# Designing a minibinder against a putative nucleic acid-binding protein

The target is a putative nucleic acid-binding protein from Actinomycetes.

Target sequence: MGLMLDTSAVIGWVELQDAGLVRWLLEAADDGVPAIHAVTLGELERGVLEAPDEATKARRGATLRFSREELTVVPLSASAEQAHLFGVVSSAVSRKVSHNDCWITAAALEADDALVTMDHRLAEQLRSAVDGEGHLADWLAARERTLEIKYCSR

Starting binder sequence: VSRAELVRRPVRYSAEAAGEVLRGEVAALRAAGLFARAERVRERGERRIQQMLDDMEEIVQEVMRAKRQ

Computed backbone of the complex, before any changes:
Amino acid sequence: MGLMLDTSAVIGWVELQDAGLVRWLLEAADDGVPAIHAVTLGELERGVLEAPDEATKARRGATLRFSREELTVVPLSASAEQAHLFGVVSSAVSRKVSHNDCWITAAALEADDALVTMDHRLAEQLRSAVDGEGHLADWLAARERTLEIKYCSR
Amino acid sequence: VSRAELVRRPVRYSAEAAGEVLRGEVAALRAAGLFARAERVRERGERRIQQMLDDMEEIVQEVMRAKRQ
């Protein structure tokens, strides 16, 4: 099973050097290159442009360069499946969950990747949706699948 | 590339970026004639960058030792 990292996990890995996340990545059985969604690159690009000083710009630039150069980048796809999964995911979570997080989750579902996040709200909302009733639970049940969520707290 | 090598790569990008900022700061202080201050800033900055690299390597080595047991 592959790994899809959301923006919080990429930042936690590169900028925070979060020991729990690093340990988990080293212990994970999967030896493939983790993936990110193109919307994460967009968020990282915005972060570089909005940096208030040179040290912050350089730090965010390192995260962007690492992500672009070393991780697998999944495109924002016009495919009917990714768009449908975006609808399924966004309908199942609180409106406080960003659209970008919904696109990342849709891509993880399409690829059958585990979702890696340091965002507690996203992890909580997705677990509730997977374990509850609704379009996401129905989509998964019809395919005899689940969504594996790895929440790495700070 | 191995997972252990991949996990190490981000800190190298961070260290390189920090080094570029540090060299700019040192150059500006030297241009201002503040040579003693420039040297203190350079030494402290290089120590912080090396600590960043060492901290990541310690995490990786600790996990790798535990996996071999």
């Amino acid at each position: 099973m592959g790994l899809m990292l959301d923006t919080s996990a990429v930042i936690g890995w590169v900028e925070l050097q979060d020991a729990g996340l690093v340990r988990w990545l080293l212990e994970a059985a999967d030896d493939g290159v983790p993936a990110i969604h193109a919307v994460t690159l967009g968020e990282l690009e915005r972060g570089v442009l909005e940096a208030p000083d040179e040290a912050t710009k350089a730090r965010r630039g390192a995260t962007l360069r690492f992500s672009r150069e070393e991780l697998t980048v999944v495109p924002l796809s016009a495919s009917a499946e990714q768009a449908h999964l975006f609808g399924v995911v966004s309908s199942a979570v609180s409106r406080k969950v960003s659209h970008n997080d919904c696109w990342i989750t849709a891509a993880a579902l399409e690829a059958d990747d585990a979702l890696v996040t340091m965002d507690h709200r996203l992890a909580e909302q997705l677990r509730s949706a997977v374990d509850g009733e609704g379009h996401l639970a129905d989509w998964l049940a019809a395919r005899e699948r689940t969504l594996e969520i790895k929440y790495c707290s700070r | 590339v191995s997972r252990a090598e991949l996990v190490r790569r981000p800190v190298r990008y961070s260290a390189e970026a920090a080094g570029e900022v540090l060299r700019g700061e040192v150059a500006a202080l030297r241009a201002a004639g503040l040579f003693a201050r420039a040297e203190r800033v350079r030494e402290r900055g290089e120590r912080r960058i090396q600590q960043m690299l060492d901290d990541m390597e310690e995490i990786v080595q600790e996990v790798m030792r535990a996996k071999r047991q």

Each effect described here is judged from a predicted model of the complex, so structures and outcomes alike are computed rather than measured.

## The binding face of helix 1

The first variant, A17M, comes out far behind the starting design in the prediction. Binder A17, in helix 1, rests against target A58. Methionine reaches target A62 as well, but binder R9 loses its nonpolar contact with target E70, and binder I59 leaves target V22. A long side chain may fit poorly where the helices approach closely.

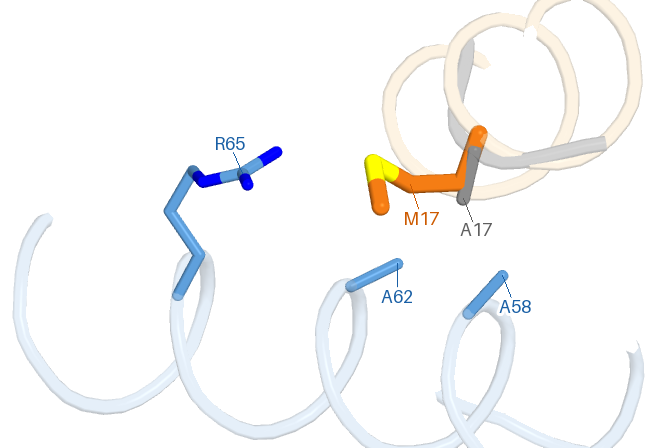
A17M beside target A58, A62 and R65, with the old side chain in gray, the new one in orange and target residues in blue. Throughout, dashed lines are the polar contacts of just the one model drawn; some don't hold up in repeat predictions, and the text doesn't count them.

With A17Q, the modelled interface deteriorates. Glutamine still touches target A58, but its amide gains no hydrogen bond to the target, and binder Y13 lies less snugly against target E70. Both replacements suggest that this position prefers a small side chain, and alanine stays.

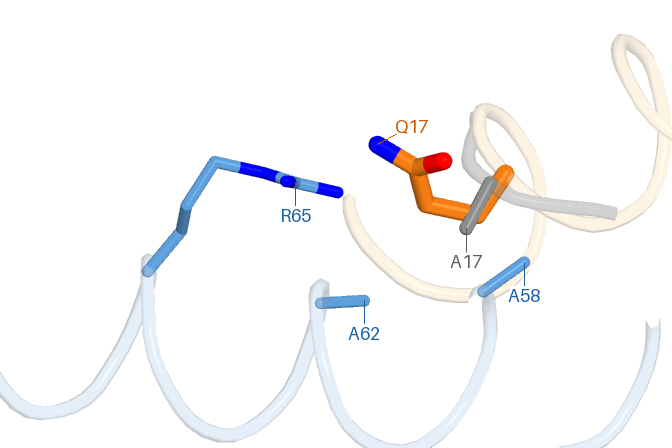
A17Q with target A58, A62 and R65.

V7L gives a predicted loss. Binder V7 sits against target V22 and L26, whereas leucine gives up V22 and meets W13, L25 and L26. Binder R3 also shifts from target L25 to L26. The patch suits a hydrophobic residue, but leucine's extra reach may disturb the fit, so the starting design remains the baseline.

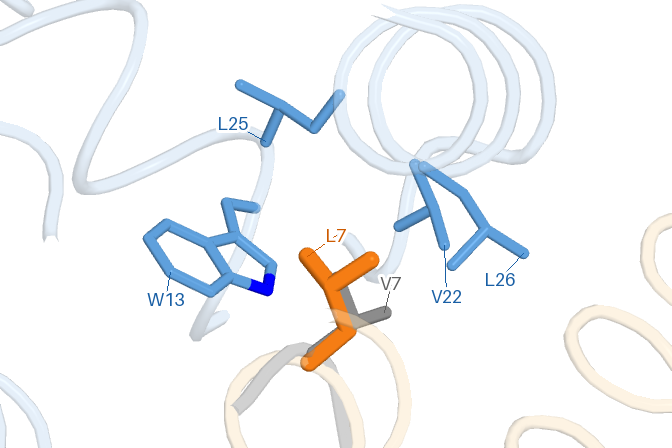
V7L among target W13, V22, L25 and L26.

A4I/P10V leaves the prediction essentially unchanged. Isoleucine at binder position 4 makes proper contact with target L26, which alanine only grazes, and valine keeps proline's contacts with target W13, V14 and F66. The added hydrophobic surface brings no net benefit, and neither replacement is kept.

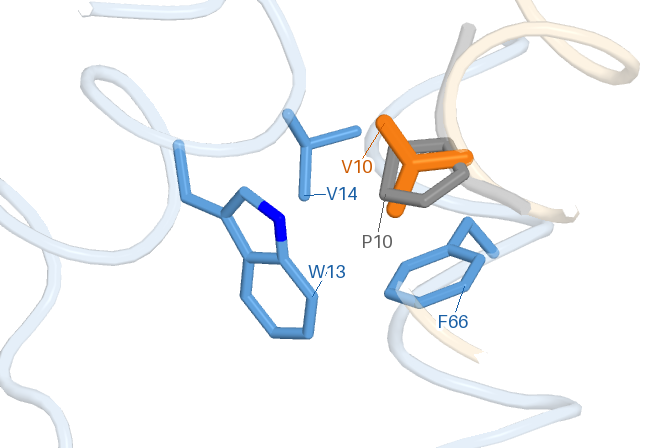
P10V with target W13, V14 and F66.

Y13W comes out behind in the prediction. Binder Y13 lies across target A62, R65, F66 and E70 and forms hydrogen bonds with E69 and E70. Tryptophan covers much of that surface but loses A62 and the hydrogen bonds. The tyrosine hydroxyl probably suits these acidic neighbours in a way the larger ring cannot match.

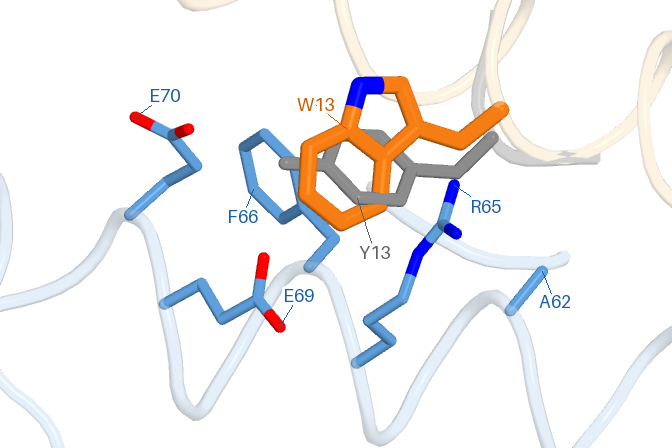
Y13W with target A62, R65, F66, E69 and E70.

With S14Q/L34D, the modelled interface improves, and this variant becomes the baseline. Binder S14 forms a hydrogen bond to the backbone of target V14. The longer glutamine instead lies against target R59, bonding to its backbone and to T63. Binder position 34, in a loop, has no lasting contact with the target as either residue. Glutamine is thus the likelier cause, although the pair is not tested separately. The contacts of binder R9 and I59 lost with A17M weaken here too, so they alone cannot explain that earlier result.

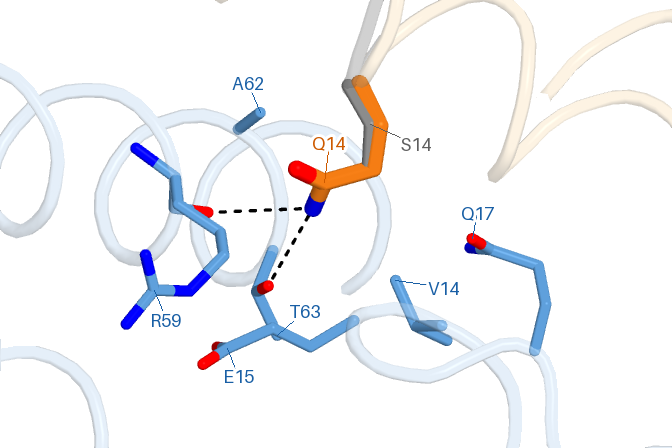
S14Q with target V14, E15, Q17, R59, A62 and T63.

## Near the two ends of the binder

K67R makes no appreciable difference to the prediction. Near the end of binder helix 2, either side chain donates a hydrogen bond to the backbone of target L26. Both are long and positively charged, and the baseline keeps lysine.

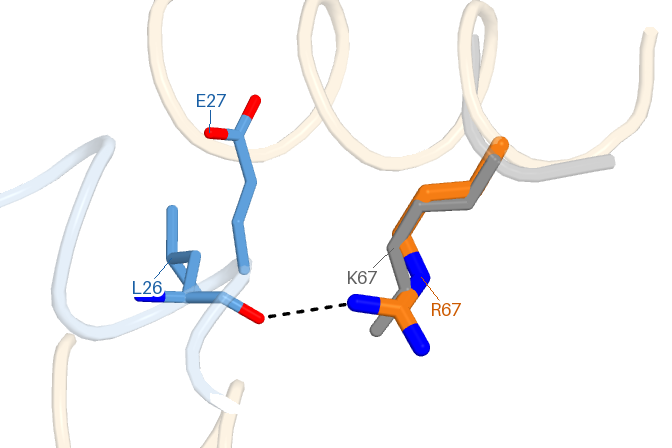
K67R beside target L26 and E27.

R3K/L6K comes out level in the prediction and is set aside. Binder R3 touches target L25 and bonds to the backbone of G32, while lysine touches L26 and bonds to the backbone of A28 and D30. At binder position 6, lysine trades leucine's contacts with target W13 and P34 for a backbone hydrogen bond to D31. This target loop appears to accept donors in several arrangements.

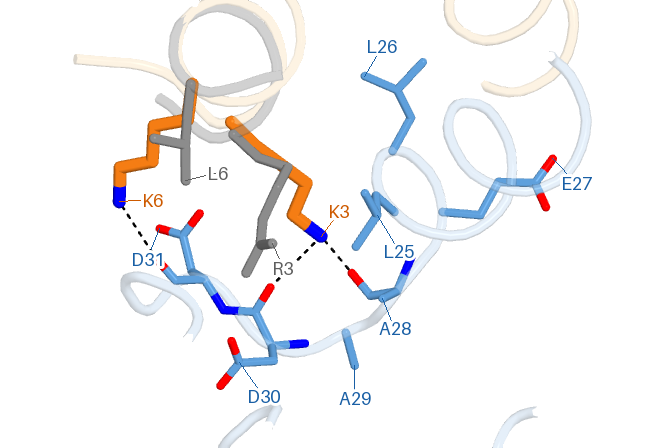
R3K/L6K along target L25, L26, E27, A28, A29, D30 and D31.

P10A brings a predicted gain and joins the baseline. Alanine touches the same target residues as proline: W13, V14 and F66. Nearby, binder R3 adds contacts with target D31 and P34, and binder V7 exchanges a hydrogen bond to target W13 for nonpolar contact. Proline lacks the amide hydrogen that a helix uses, so alanine may let helix 1 settle more regularly. Valine, tried earlier alongside A4I, also removes proline, but its branched side chain is less suited to helices.

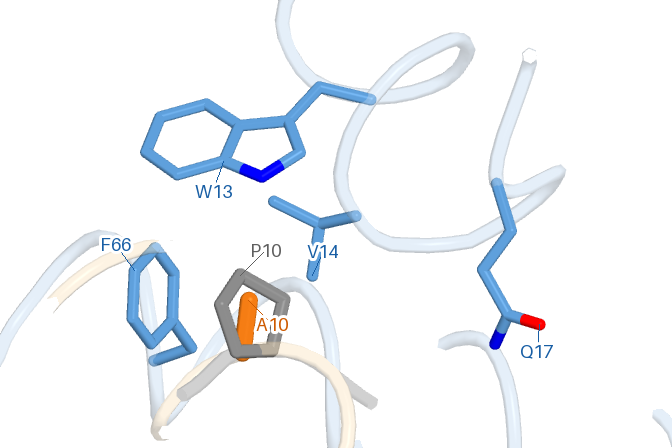
P10A with target W13, V14, Q17 and F66.

With R3H, the modelled interface holds steady. Histidine loses the salt bridge between binder R3 and target D30, yet keeps hydrogen bonds to the backbone of target L25 and G32 and stays against P34. The charge pair seems dispensable here, although the baseline retains arginine.

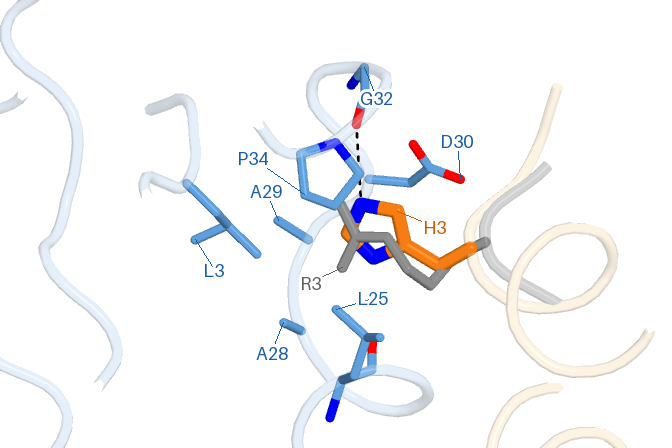
R3H with target L3, L25, A28, A29, D30, G32 and P34.

## The flanks of the interface

M56I has no clear predicted effect and is not adopted. In binder helix 2, methionine spans target Q17 and V22, while the shorter isoleucine reaches only Q17. Gains elsewhere, including binder V60 against target L26, may offset the difference.

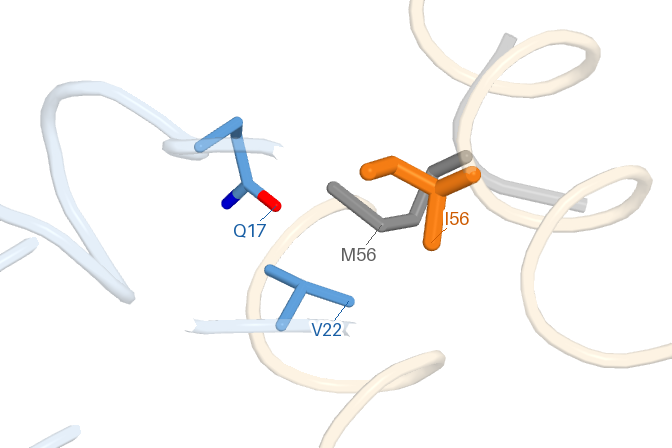
M56I beside target Q17 and V22.

The prediction is also indifferent to V21G. Glycine removes the contact between binder V21, in helix 1, and target A55, and nothing takes its place. That contact probably contributes little, but valine stays.

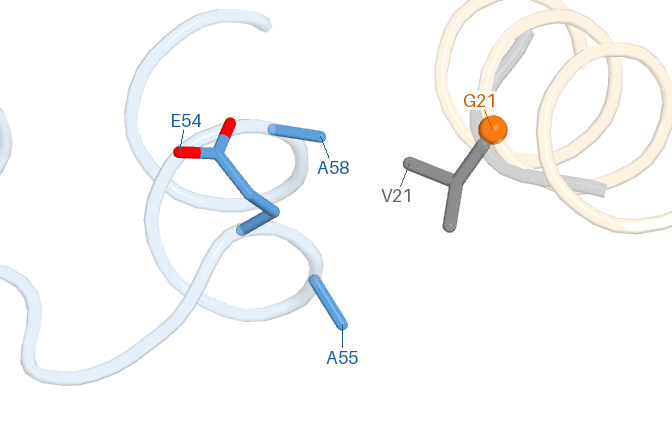
V21G near target E54, A55 and A58.

L6R yields neither a predicted gain nor a loss. Binder L6 lies against target W13 and V33. Arginine leaves W13, keeps V33 and extends to F66 and E70, making a salt bridge and a backbone hydrogen bond with the glutamate. These may only repay the lost hydrophobic contact, and the baseline is unchanged.

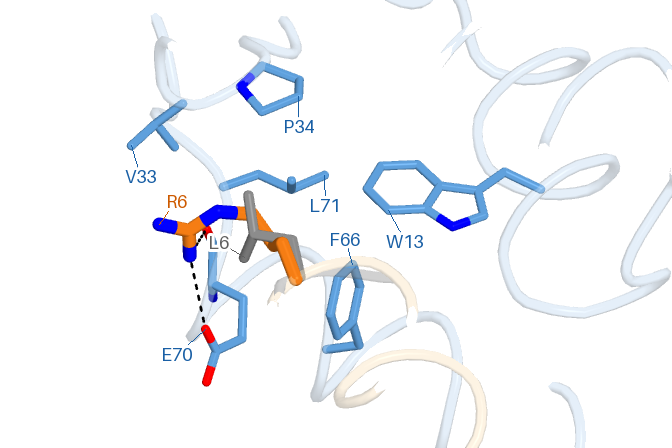
L6R with target W13, V33, P34, F66, E70 and L71.

## The aromatic patch and the rim

A10L/Y13F falls behind the baseline in the prediction. Leucine keeps the contacts of binder A10 with target W13, V14 and F66 and adds Q17. Phenylalanine stays against target R65 and F66 but, lacking a hydroxyl, loses the hydrogen bonds to E69 and E70. That echoes Y13W, although crowding at position 10 could also contribute, and the two effects cannot be separated.

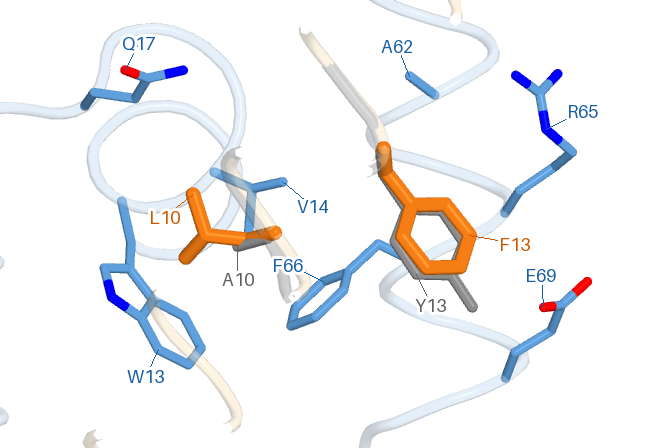
A10L/Y13F with target W13, V14, Q17, A62, R65, F66 and E69.

E62R leaves the modelled interface about as good as before. Reversing this charge in binder helix 2 breaks a salt bridge with target R23, and binder I59 also loses touch with R23. The bridge apparently matters little, as is common for charge pairs exposed to water. Glutamate is retained.

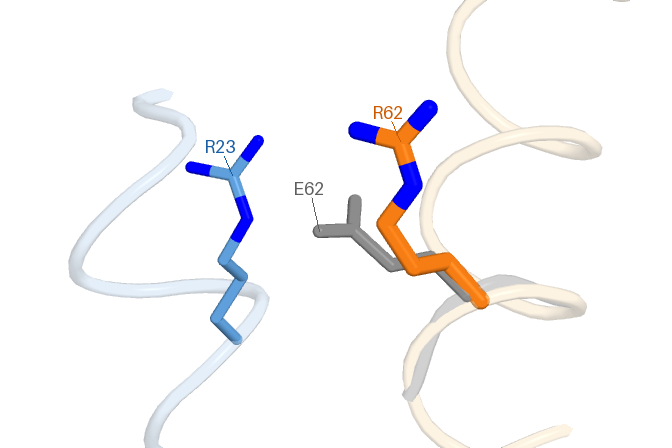
E62R near target R23.

R9V ties with the baseline in the prediction and does not replace it. Binder R9 touches target F66 and forms a salt bridge with E70. Valine contacts both without a charge, suggesting that nonpolar contact is enough here.

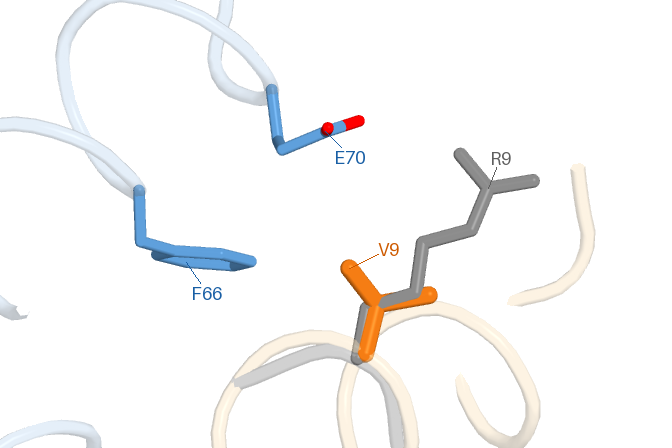
R9V beside target F66 and E70.

For R3W, the prediction again barely moves, so arginine stays. Tryptophan gives up the salt bridge to target D30, keeps hydrogen bonds with the loop's backbone and spreads over target L3, W13, L25, L26, A29 and P34. Meanwhile binder L6 leaves target V33 and binder V7 leaves target W13, so the ring may be displacing contacts as much as adding them.

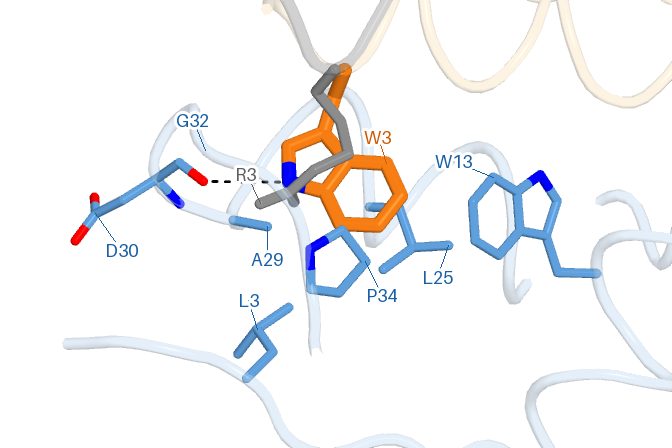
R3W with target L3, W13, L25, A29, D30, G32 and P34.

V21L/E62A produces no evident predicted change and is not kept. Leucine at binder position 21 adds target E54 to the existing A55 contact, while alanine at position 62 drops the salt bridge to target R23. As with V21G and E62R, both positions appear tolerant.

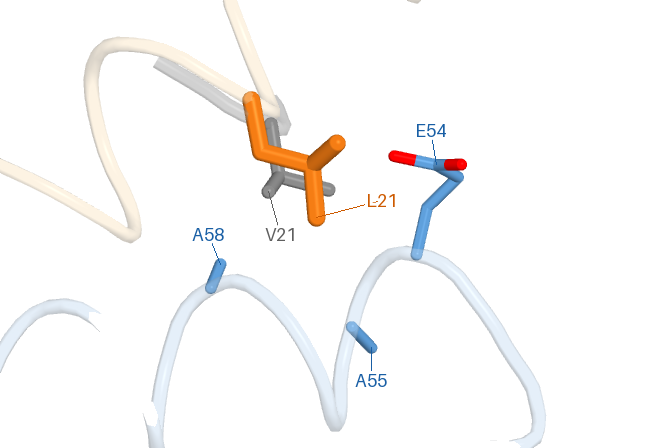
V21L with target E54, A55 and A58.

## What the target asks of a binder

The best design carries P10A/S14Q/L34D. It comes out far ahead of the starting design in the prediction, and its interface is modelled with confidence.

Final binder sequence: VSRAELVRRAVRYQAEAAGEVLRGEVAALRAAGDFARAERVRERGERRIQQMLDDMEEIVQEVMRAKRQ

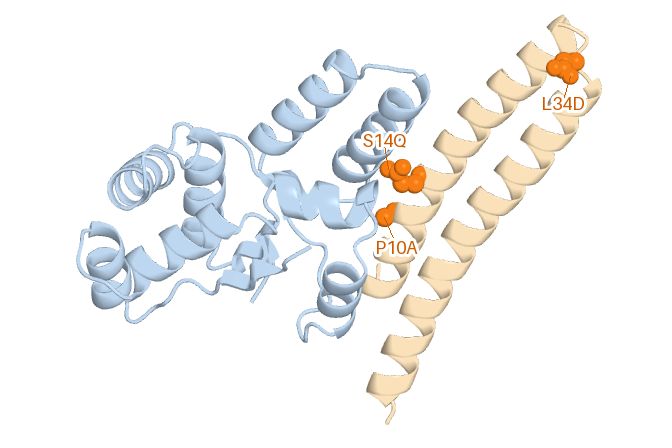
The final complex, with the target in pale blue, the binder in pale orange and side chains that differ from the start as orange spheres.

The predictions favor a close fit along binder helix 1. They prefer valine to leucine at position 7, against target W13, V22 and L26, and alanine to proline at position 10, against target W13, V14 and F66. Position 13 does best with tyrosine, whose ring meets target F66 and whose hydroxyl can reach E69 and E70. Glutamine at position 14 is favored for its reach to target R59 and T63, though its gain comes together with L34D. Position 17, facing target A58, does best with alanine.

Binder helix 2 adds a hydrophobic strip through M52, M56, I59, V63 and M64, running from target Q17 to E27, although only position 56 is varied. Binder positions 3, 6, 9, 21, 56, 62 and 67 tolerate the replacements tried, with every residue at positions 3 and 67 finding a hydrogen bond to the target's backbone.

The predictions argue against enlarging binder positions 7 and 17 or giving up the hydroxyl at position 13. They offer little reward for salt bridges at the rim, or for extra bulk that merely touches more of the target.